# Recognition of a Flavobacteriaceae lipocalin-like protein by a nanobody

Target, a lipocalin-like domain-containing protein: MKKLLYFTFIVLFALTSCNTNNKQNDTQTEPQQATKEYTLEGAWEIDSYINYRGNGIVDTIKSSNEIKQRKMFSKTKVMWSKLRTWDSLDWFGVGDYTFKDGILTEKLDYGSKPLNKRLKISNKWNFNIIISKDKFTQIEVDSLGNYIYAENYIRVD

Starting nanobody: QVQLVESGGGLVQAGGSLRLSCAVSGRTSIIEFVGWFRQAPGKEREFVAGIDLVIDRTYVADSAKGRFTISRDNAKNSVYLQMDSLKPEDTALYYCAANRHALPFDPKSAKGINYWGQGTQVTVSS

Structure prediction before any mutation:
């Protein structure tokens, strides 16, 4: 079982200029900041993958016609599917999720045959999330909080 | 961090056998594929055999089919390469290699490998 991350969340300061009927609640003089509330709900397309190999070595792979991934969230459900033309196995999964305090927790119920075999070993994953309106990064860390893998998504719906 | 330590290399006559071992230590829970690559002098590192630890599926390169067998011992966090009917062209430095399934790289390609051992020499005399 992977442990929860010790990742410190960085809350992005957004410009507080509003020309609409939004409530004015942003003061730059406050010592505390509210955590931004972005939702994972919708559909997302992978933009890139990041492998953190240690010792400062980082591999980045952009999505392409040979390597794609779609991830979709309803209010409580998650599903994803991978396209990897080099892989003779299909990979897709379906399950439940929660997103709270920057942590995505997924519990997968079923999916493709190889995923179902993996689910007999472990069916729950926790990820650190960095999210904005139209992008999110899903980060897997080790028990010491070091990044080991990340997926960068762009919202499509 | 993950460490891979190979053992079992050596000198053997053609037609003989060797068994290579790869002990996996450190953060072993993130390792989902373990395999063997080899590199002969002047050649590129090539895939030999590997095992998907999650779905228990083995892969063997065409040059090794029928002669080499890969297996694992979960209690020892170890993967073994049994090499039978060895030929002089099997002479190479044999590397243990490990990867994660989540990565979009093919783990049977050297580019798909996260972690490498230091290698163990196999020499097959005629």
């Amino acid at each position: 079982m992977k442990k929860l991350l010790y990742f410190t969340f960085i809350v992005l300061f957004a410009l507080t200029s509003c020309n609409t009927n939004n409530k004015q609640n942003d003061t730059q003089t406050e010592p505390q900041q509210a955590t931004k509330e972005y939702t994972l709900e919708g559909a997302w397309e992978i933009d890139s993958y990041i492998n953190y190999r240690g010792n400062g070595i980082v591999d980045t792979i952009k999505s392409s016609n040979e390597i794609k991934q779609r991830k979709m969230f309803s209010k409580t459900k998650v599903m994803w599917s991978k396209l990897r033309t080099w892989d003779s196995l299909d990979w897709f999964g379906v399950g439940d999720y929660t997103f709270k305090d920057g942590i995505l927790t997924e519990k997968l119920d079923y999916g493709s045959k190889p995923l179902n075999k993996r689910l007999k070993i472990s069916n729950k994953w926790n990820f650190n999330i960095i999210i904005s309106k139209d992008k999110f990064t899903q980060i897997e860390v080790d028990s010491l909080g070091n990044y080991i893998y990340a997926e960068n998504y762009i919202r499509v719906d | 961090q993950v460490q891979l330590v190979e053992s079992g290399g050596g000198l053997v006559q053609a037609g003989g056998s060797l068994r290579l071992s790869c002990a996996v230590s450190g953060r072993t829970s993130i390792i989902e594929f373990v395999g063997w690559f080899r590199q002969a002098p002047g050649k590129e590192r090539e895939f030999v055999a590997g095992i998907d630890l999650v779905i228990d599926r083995t892969y063997v390169a065409d040059s090794a089919k029928g002669r080499f067998t890969i297996s694992r011992d979960n209690a020892k966090n170890s993967v073994y390469l049994q090499m039978d009917s060895l030929k002089p062209e099997d002479t190479a430095l044999y590397y243990c290699a490990a990867n994660r399934h989540a990565l979009p790289f093919d783990p049977k390609s050297a580019k798909g490998i996260n972690y490498w051992g230091q290698g163990t020499q196999v020499t097959v005399s005629s």

The site combines the target's strands, a loop bearing W86 and a basic helix bearing K117 and R118. The nanobody meets the helix through E32 in CDR1 and V54 and I55 in CDR2. Its CDR3 lies across the target's Y49, I61, W86 and Y149, with nanobody R100 forming a salt bridge to target E140.

All structures and binding outcomes here are computed predictions, not measurements. Numbering runs sequentially along each chain, without an antibody scheme. Substitutions are always in the nanobody, and each design is compared with its parent, the best design up to that point.

## 1. P104I/F105S

This CDR3 pair is predicted to destabilize the complex. I104 trades the target's Y49 for Y149, while S105 only grazes target I61, against which the phenylalanine rested. New backbone hydrogen bonds nearby apparently do not compensate, and the starting nanobody remains the parent.

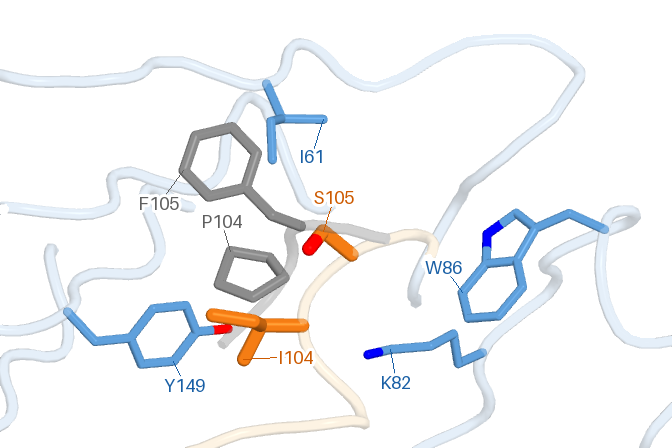
P104I/F105S near target I61, K82, W86 and Y149, with old side chains gray, new ones orange and target residues blue. Each close-up shows one of several predicted models, with close polar atoms joined by dashes; only those that persist from model to model count as bonds in the text.

## 2. K108R/G112A

The predicted effect is positive, and both substitutions are carried forward. Neither original CDR3 residue holds a lasting contact, whereas R108 brushes the target's W86 and A112 its N51. Such faint contacts explain little, although alanine may also restrict the loop's flexibility.

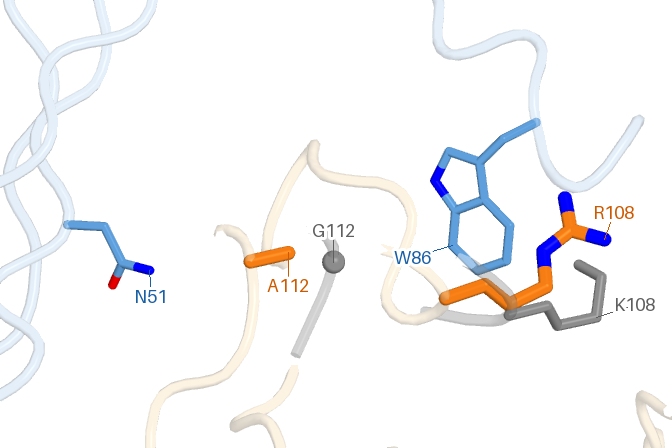
K108R/G112A with target N51 and W86.

## 3. A102D/D106H/A112V

This design underperforms in silico. D102 forms salt bridges to the target's R84 and R118, replacing a backbone hydrogen bond to its K82. H106 stays against target W86, and V112 remains peripheral. The new pairing may simply displace an old one, since nanobody E32 moves from R84 to R118.

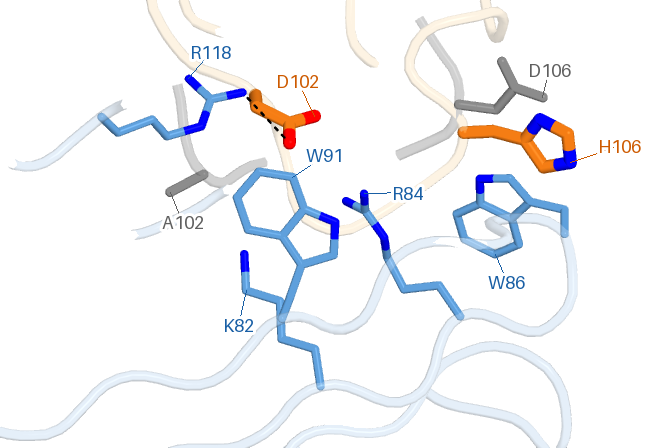
A102D/D106H among target K82, R84, W86, W91 and R118.

## 4. H101E/R108I

Predicted affinity falls sharply. In the parent, H101 hydrogen-bonds to the target's R118 and W125, and R108 skims its W86. The variant yields no reliable binding geometry, so its contacts cannot be interpreted or either substitution singled out.

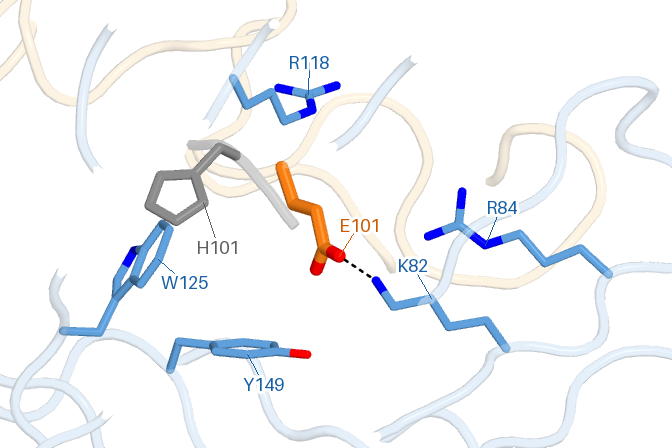
H101E with target K82, R84, R118, W125 and Y149.

## 5. R57I/R100H/H101I

The result is a large predicted loss. In CDR2, I57 keeps contact with target L89 but cannot hydrogen-bond to the D87 backbone. In CDR3, H100 gives up the salt bridge to target E140, and I101 loses the bonds to target R118 and W125. Removing these polar contacts together is a plausible cause.

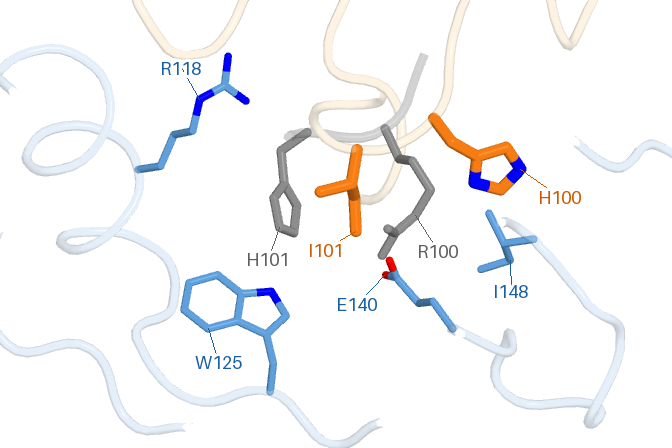
R100H/H101I with target R118, W125, E140 and I148.

## 6. P104I/F105G

Predicted affinity falls. I104 preserves the proline's contacts with the target's Y49 and Y149, but G105 gives up the phenylalanine's packing against target Y49, N51 and I61. Both substitutions also loosen the backbone, which may make CDR3 costlier to order.

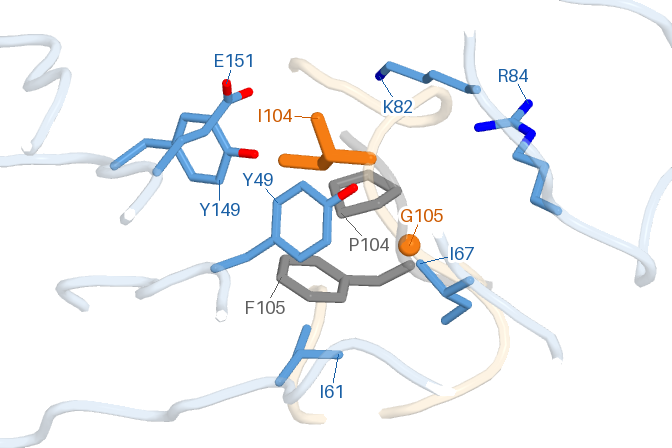
P104I/F105G amid target Y49, I61, I67, K82, R84, Y149 and E151.

## 7. E32L/D106N/R108Y

These substitutions are predicted to destabilize the complex severely. L32 lies against target R118 but cannot replace the glutamate's salt bridge to R84. N106 stays on target W86, while Y108 finds no lasting partner. Losing acidic groups beside a basic surface may contribute.

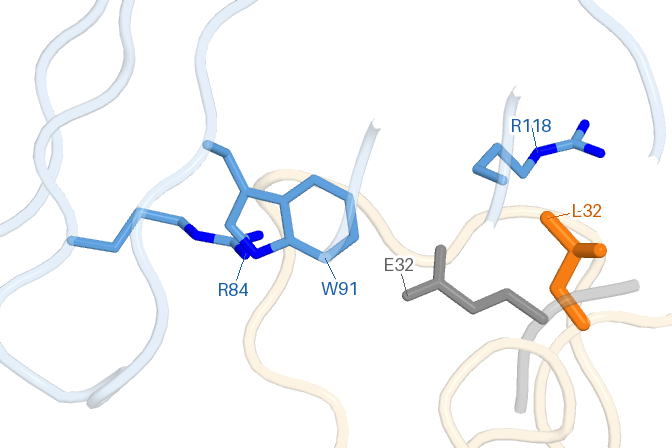
E32L with target R84, W91 and R118.

## 8. L103F/P104G/A112K

The predicted effect is negative. F103 loses the leucine's contact with target Y149 and its backbone bond to R84, and G104 leaves the target's Y49 and Y149. K112 reaches target I61, apparently too little to offset the disengaged middle of CDR3.

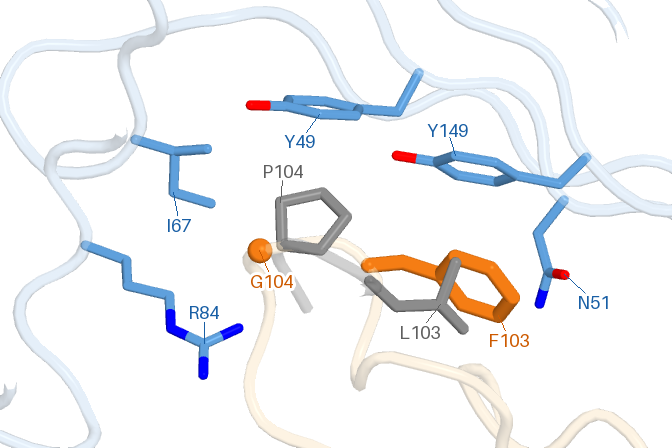
L103F/P104G with target Y49, N51, I67, R84 and Y149.

## 9. R57Y/I113Y

This pair outperforms the parent in silico and is kept. Y57 exchanges a backbone bond to target D87 for a hydrogen bond to S88, and its ring lies against D87 and L89. Y113, like the isoleucine, only grazes target N51 and R53. The contacts suggest a better fit to the target's loop, though neither substitution is tested alone.

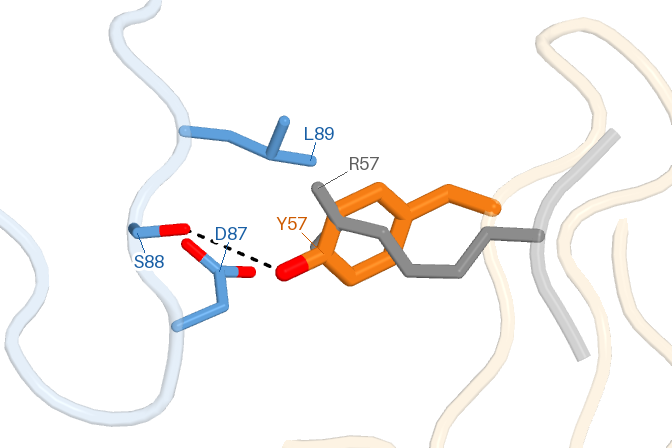
R57Y beside target D87, S88 and L89.

## 10. P104F/S109N

Predicted affinity is essentially unchanged, and the parent stands. F104 retains target Y149 but loses Y49, while N109 adds a hydrogen bond to target D59. Nanobody K111 and N114 lose their bonds to target N51, so gains and losses may cancel.

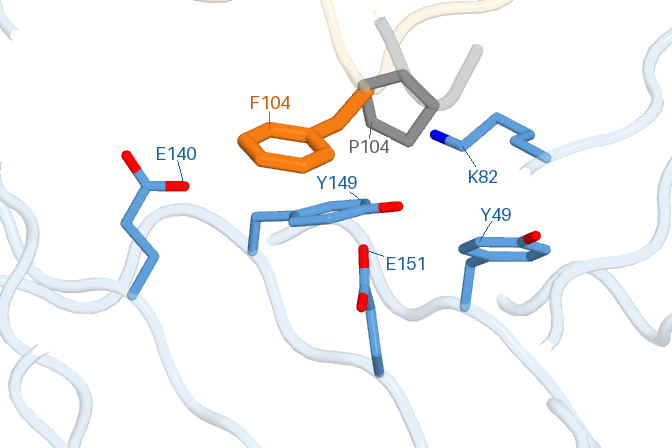
P104F with target Y49, K82, E140, Y149 and E151.

## 11. Y57F/R100K

The predicted effect is neutral, and neither substitution is kept. F57 holds target L89 without the hydrogen bond to S88, and K100 draws back from target I148. The tyrosine hydroxyl therefore appears dispensable in this setting.

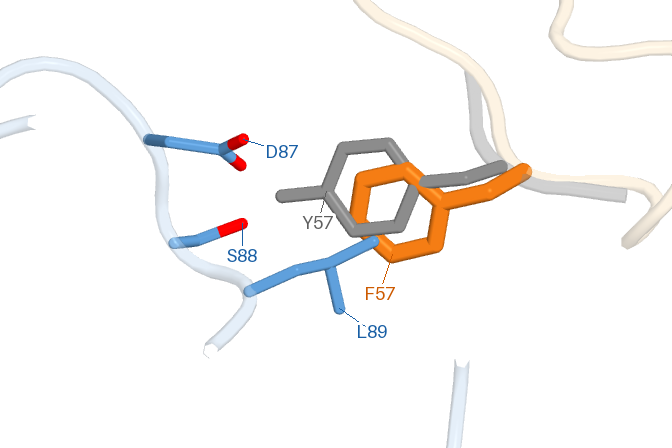
Y57F beside target D87, S88 and L89.

## 12. Y59R/P104L

Together these give a predicted loss. Nanobody Y59 in CDR2 hydrogen-bonds to the target's R84 and D87, whereas arginine turns to W86 and adds positive charge to an already basic neighborhood. L104 keeps target Y149 but loses Y49. Either change could contribute.

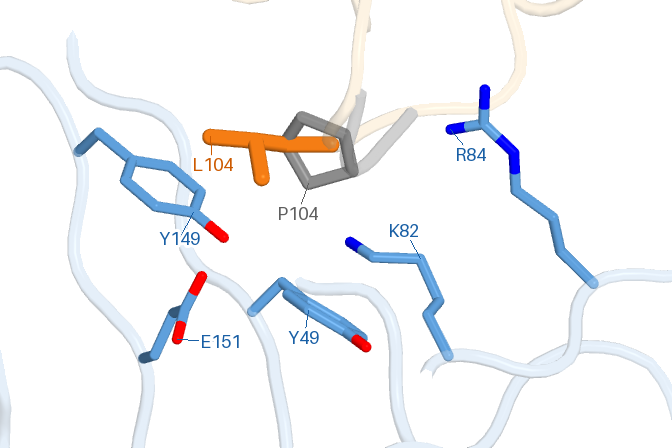
P104L with target Y49, K82, R84, Y149 and E151.

## 13. Y57H/H101N/F105S

This combination is predicted to stabilize the complex and becomes the parent. H57 preserves the bond to target S88 and the contact with L89. N101 largely withdraws from target E140 and Y149, and S105 settles against target Y49. Nanobody D106 gains target I67, and the Y113 backbone bonds to target N51, suggesting a reseated CDR3. F105S also appears in design 1, so its value may depend on its companions.

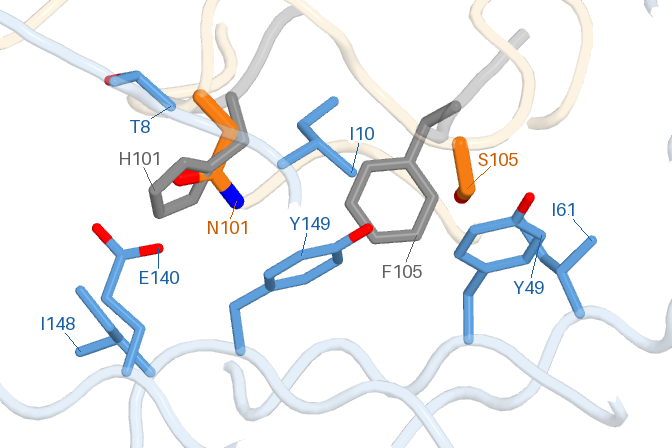
H101N/F105S with target Y49, I61, E140, I148 and Y149.

## 14. H57Y/N101S

Predicted affinity drops steeply. Y57 contacts target D87 and L89 and bonds to the S88 backbone, while S101 has no lasting partner. The nanobody repositions, parting its S105 from target Y49 and its D106 from target I67. A locally reasonable tyrosine may thus carry a distant cost.

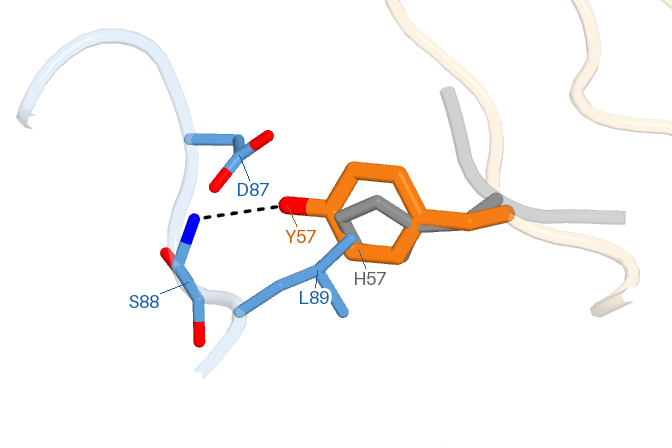
H57Y beside target D87, S88 and L89.

## 15. N101S/S109N

The design matches its parent in silico and is not adopted. S101 loses only faint contacts with the target's E140 and Y149, and N109 sits closer against its I61. Serine is tolerated at 101 here, which points toward H57Y as the liability in design 14.

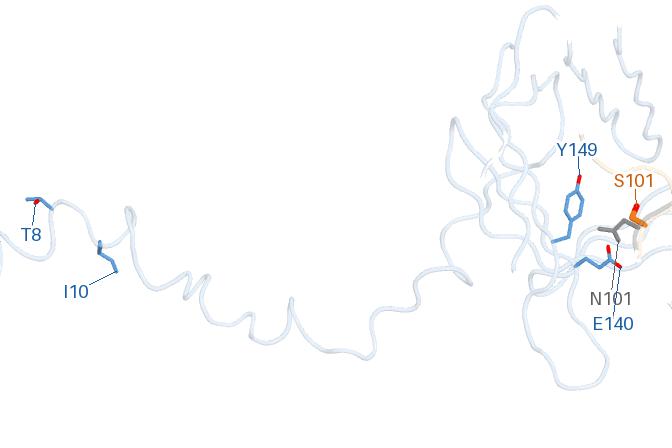
N101S with target T8, I10, E140 and Y149.

## 16. H57Y/P104F/S109N

The complex is predicted to be destabilized. F104 reaches target Y149 and E151, and N109 bonds to target D59. Yet with Y57 against target D87 and L89, the nanobody again moves, and CDR3 loses its S105 and D106 contacts with target Y49 and I67.

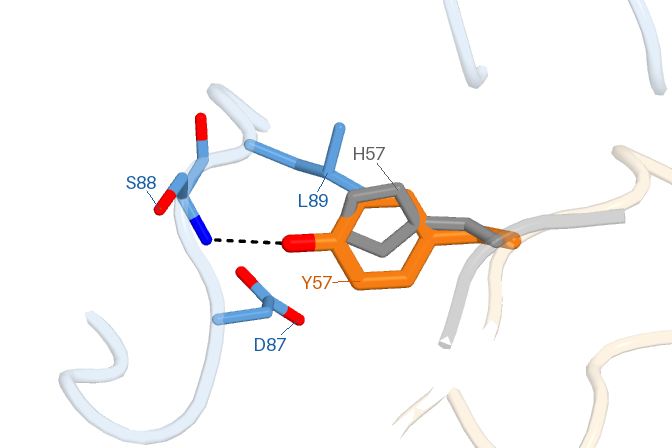
H57Y with target D87, S88 and L89.

## 17. V54S/N101S/S105F

This variant underperforms in silico. S54 hydrogen-bonds to target R118, S101 bonds to target E140, and F105 moves from target Y49 to I61. However, nanobody D106 loses target I67 and Y113 loses target N51, undoing gains of design 13. The added bonds seem worth less than that arrangement.

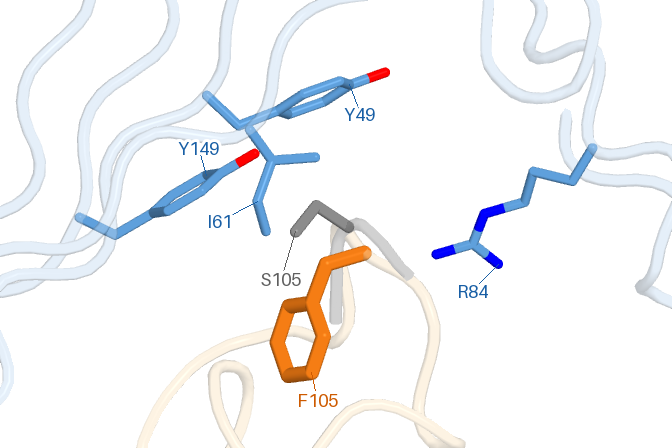
S105F with target Y49, I61, R84 and Y149.

## 18. V54S/H57Y

The predicted effect is strongly negative. S54 bonds to target R118 and Y57 to the target's S88 backbone, but the nanobody is displaced. Its S105, D106 and R108 lose target Y49, I67 and W86, respectively. Every H57Y variant of this parent moves and fares worse, implicating the larger ring.

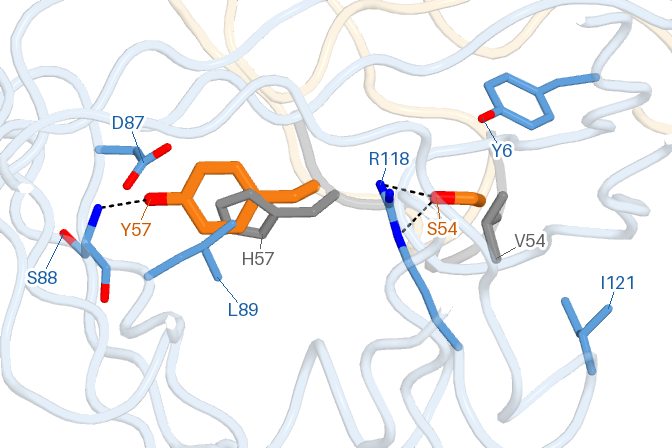
V54S/H57Y with target Y6, D87, S88, L89, R118 and I121.

## What the target asks of a binder

Design 13 is the best overall. It carries R57H/H101N/F105S/K108R/G112A/I113Y, has a confidently modelled interface and shows a large predicted gain over the start.

Final nanobody: QVQLVESGGGLVQAGGSLRLSCAVSGRTSIIEFVGWFRQAPGKEREFVAGIDLVIDHTYVADSAKGRFTISRDNAKNSVYLQMDSLKPEDTALYYCAANRNALPSDPRSAKAYNYWGQGTQVTVSS

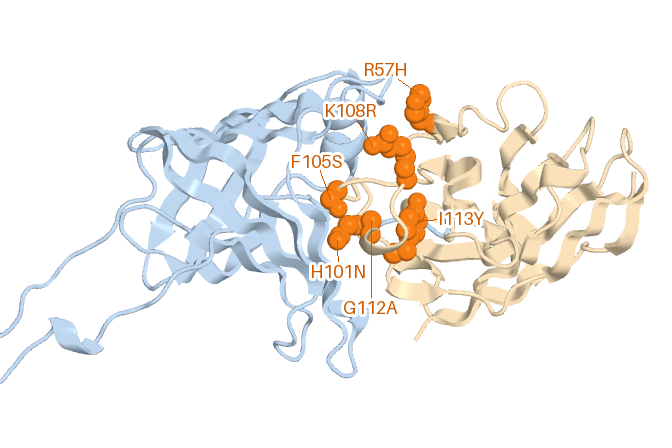
The final complex, with the target pale blue, the nanobody pale orange and side chains that differ from the start as orange spheres.

At the target's helix, the predictions favor acidic nanobody residues, E32 and D52, paired with R118, and aliphatic V54 and I55 against R118, K117 and W91. The target's loop from W86 to L89 suits rings that also hydrogen-bond: tyrosine at nanobody position 59 and, with the final CDR3, histidine at 57.

Along the target's strands, the favored CDR3 places R100 against I148, L103 against K82 and W91, and a small S105 against Y49. Its backbone bonds to target R84 through P104 and to N51 through K111 and Y113, with N114 also bonding to N51. Nanobody D106, P107 and R108 gather around target W86, and R108 forms a salt bridge with target E66. A small polar residue suffices at 101.

The predictions argue against tyrosine at 57 in this final setting, and no design replacing P104 improves on its parent. Combinations that remove the charge at 32 or put glutamate or isoleucine at 101 fare especially poorly. Above all, they favor keeping CDR3 seated over adding a hydrogen bond or salt bridge that disturbs existing contacts.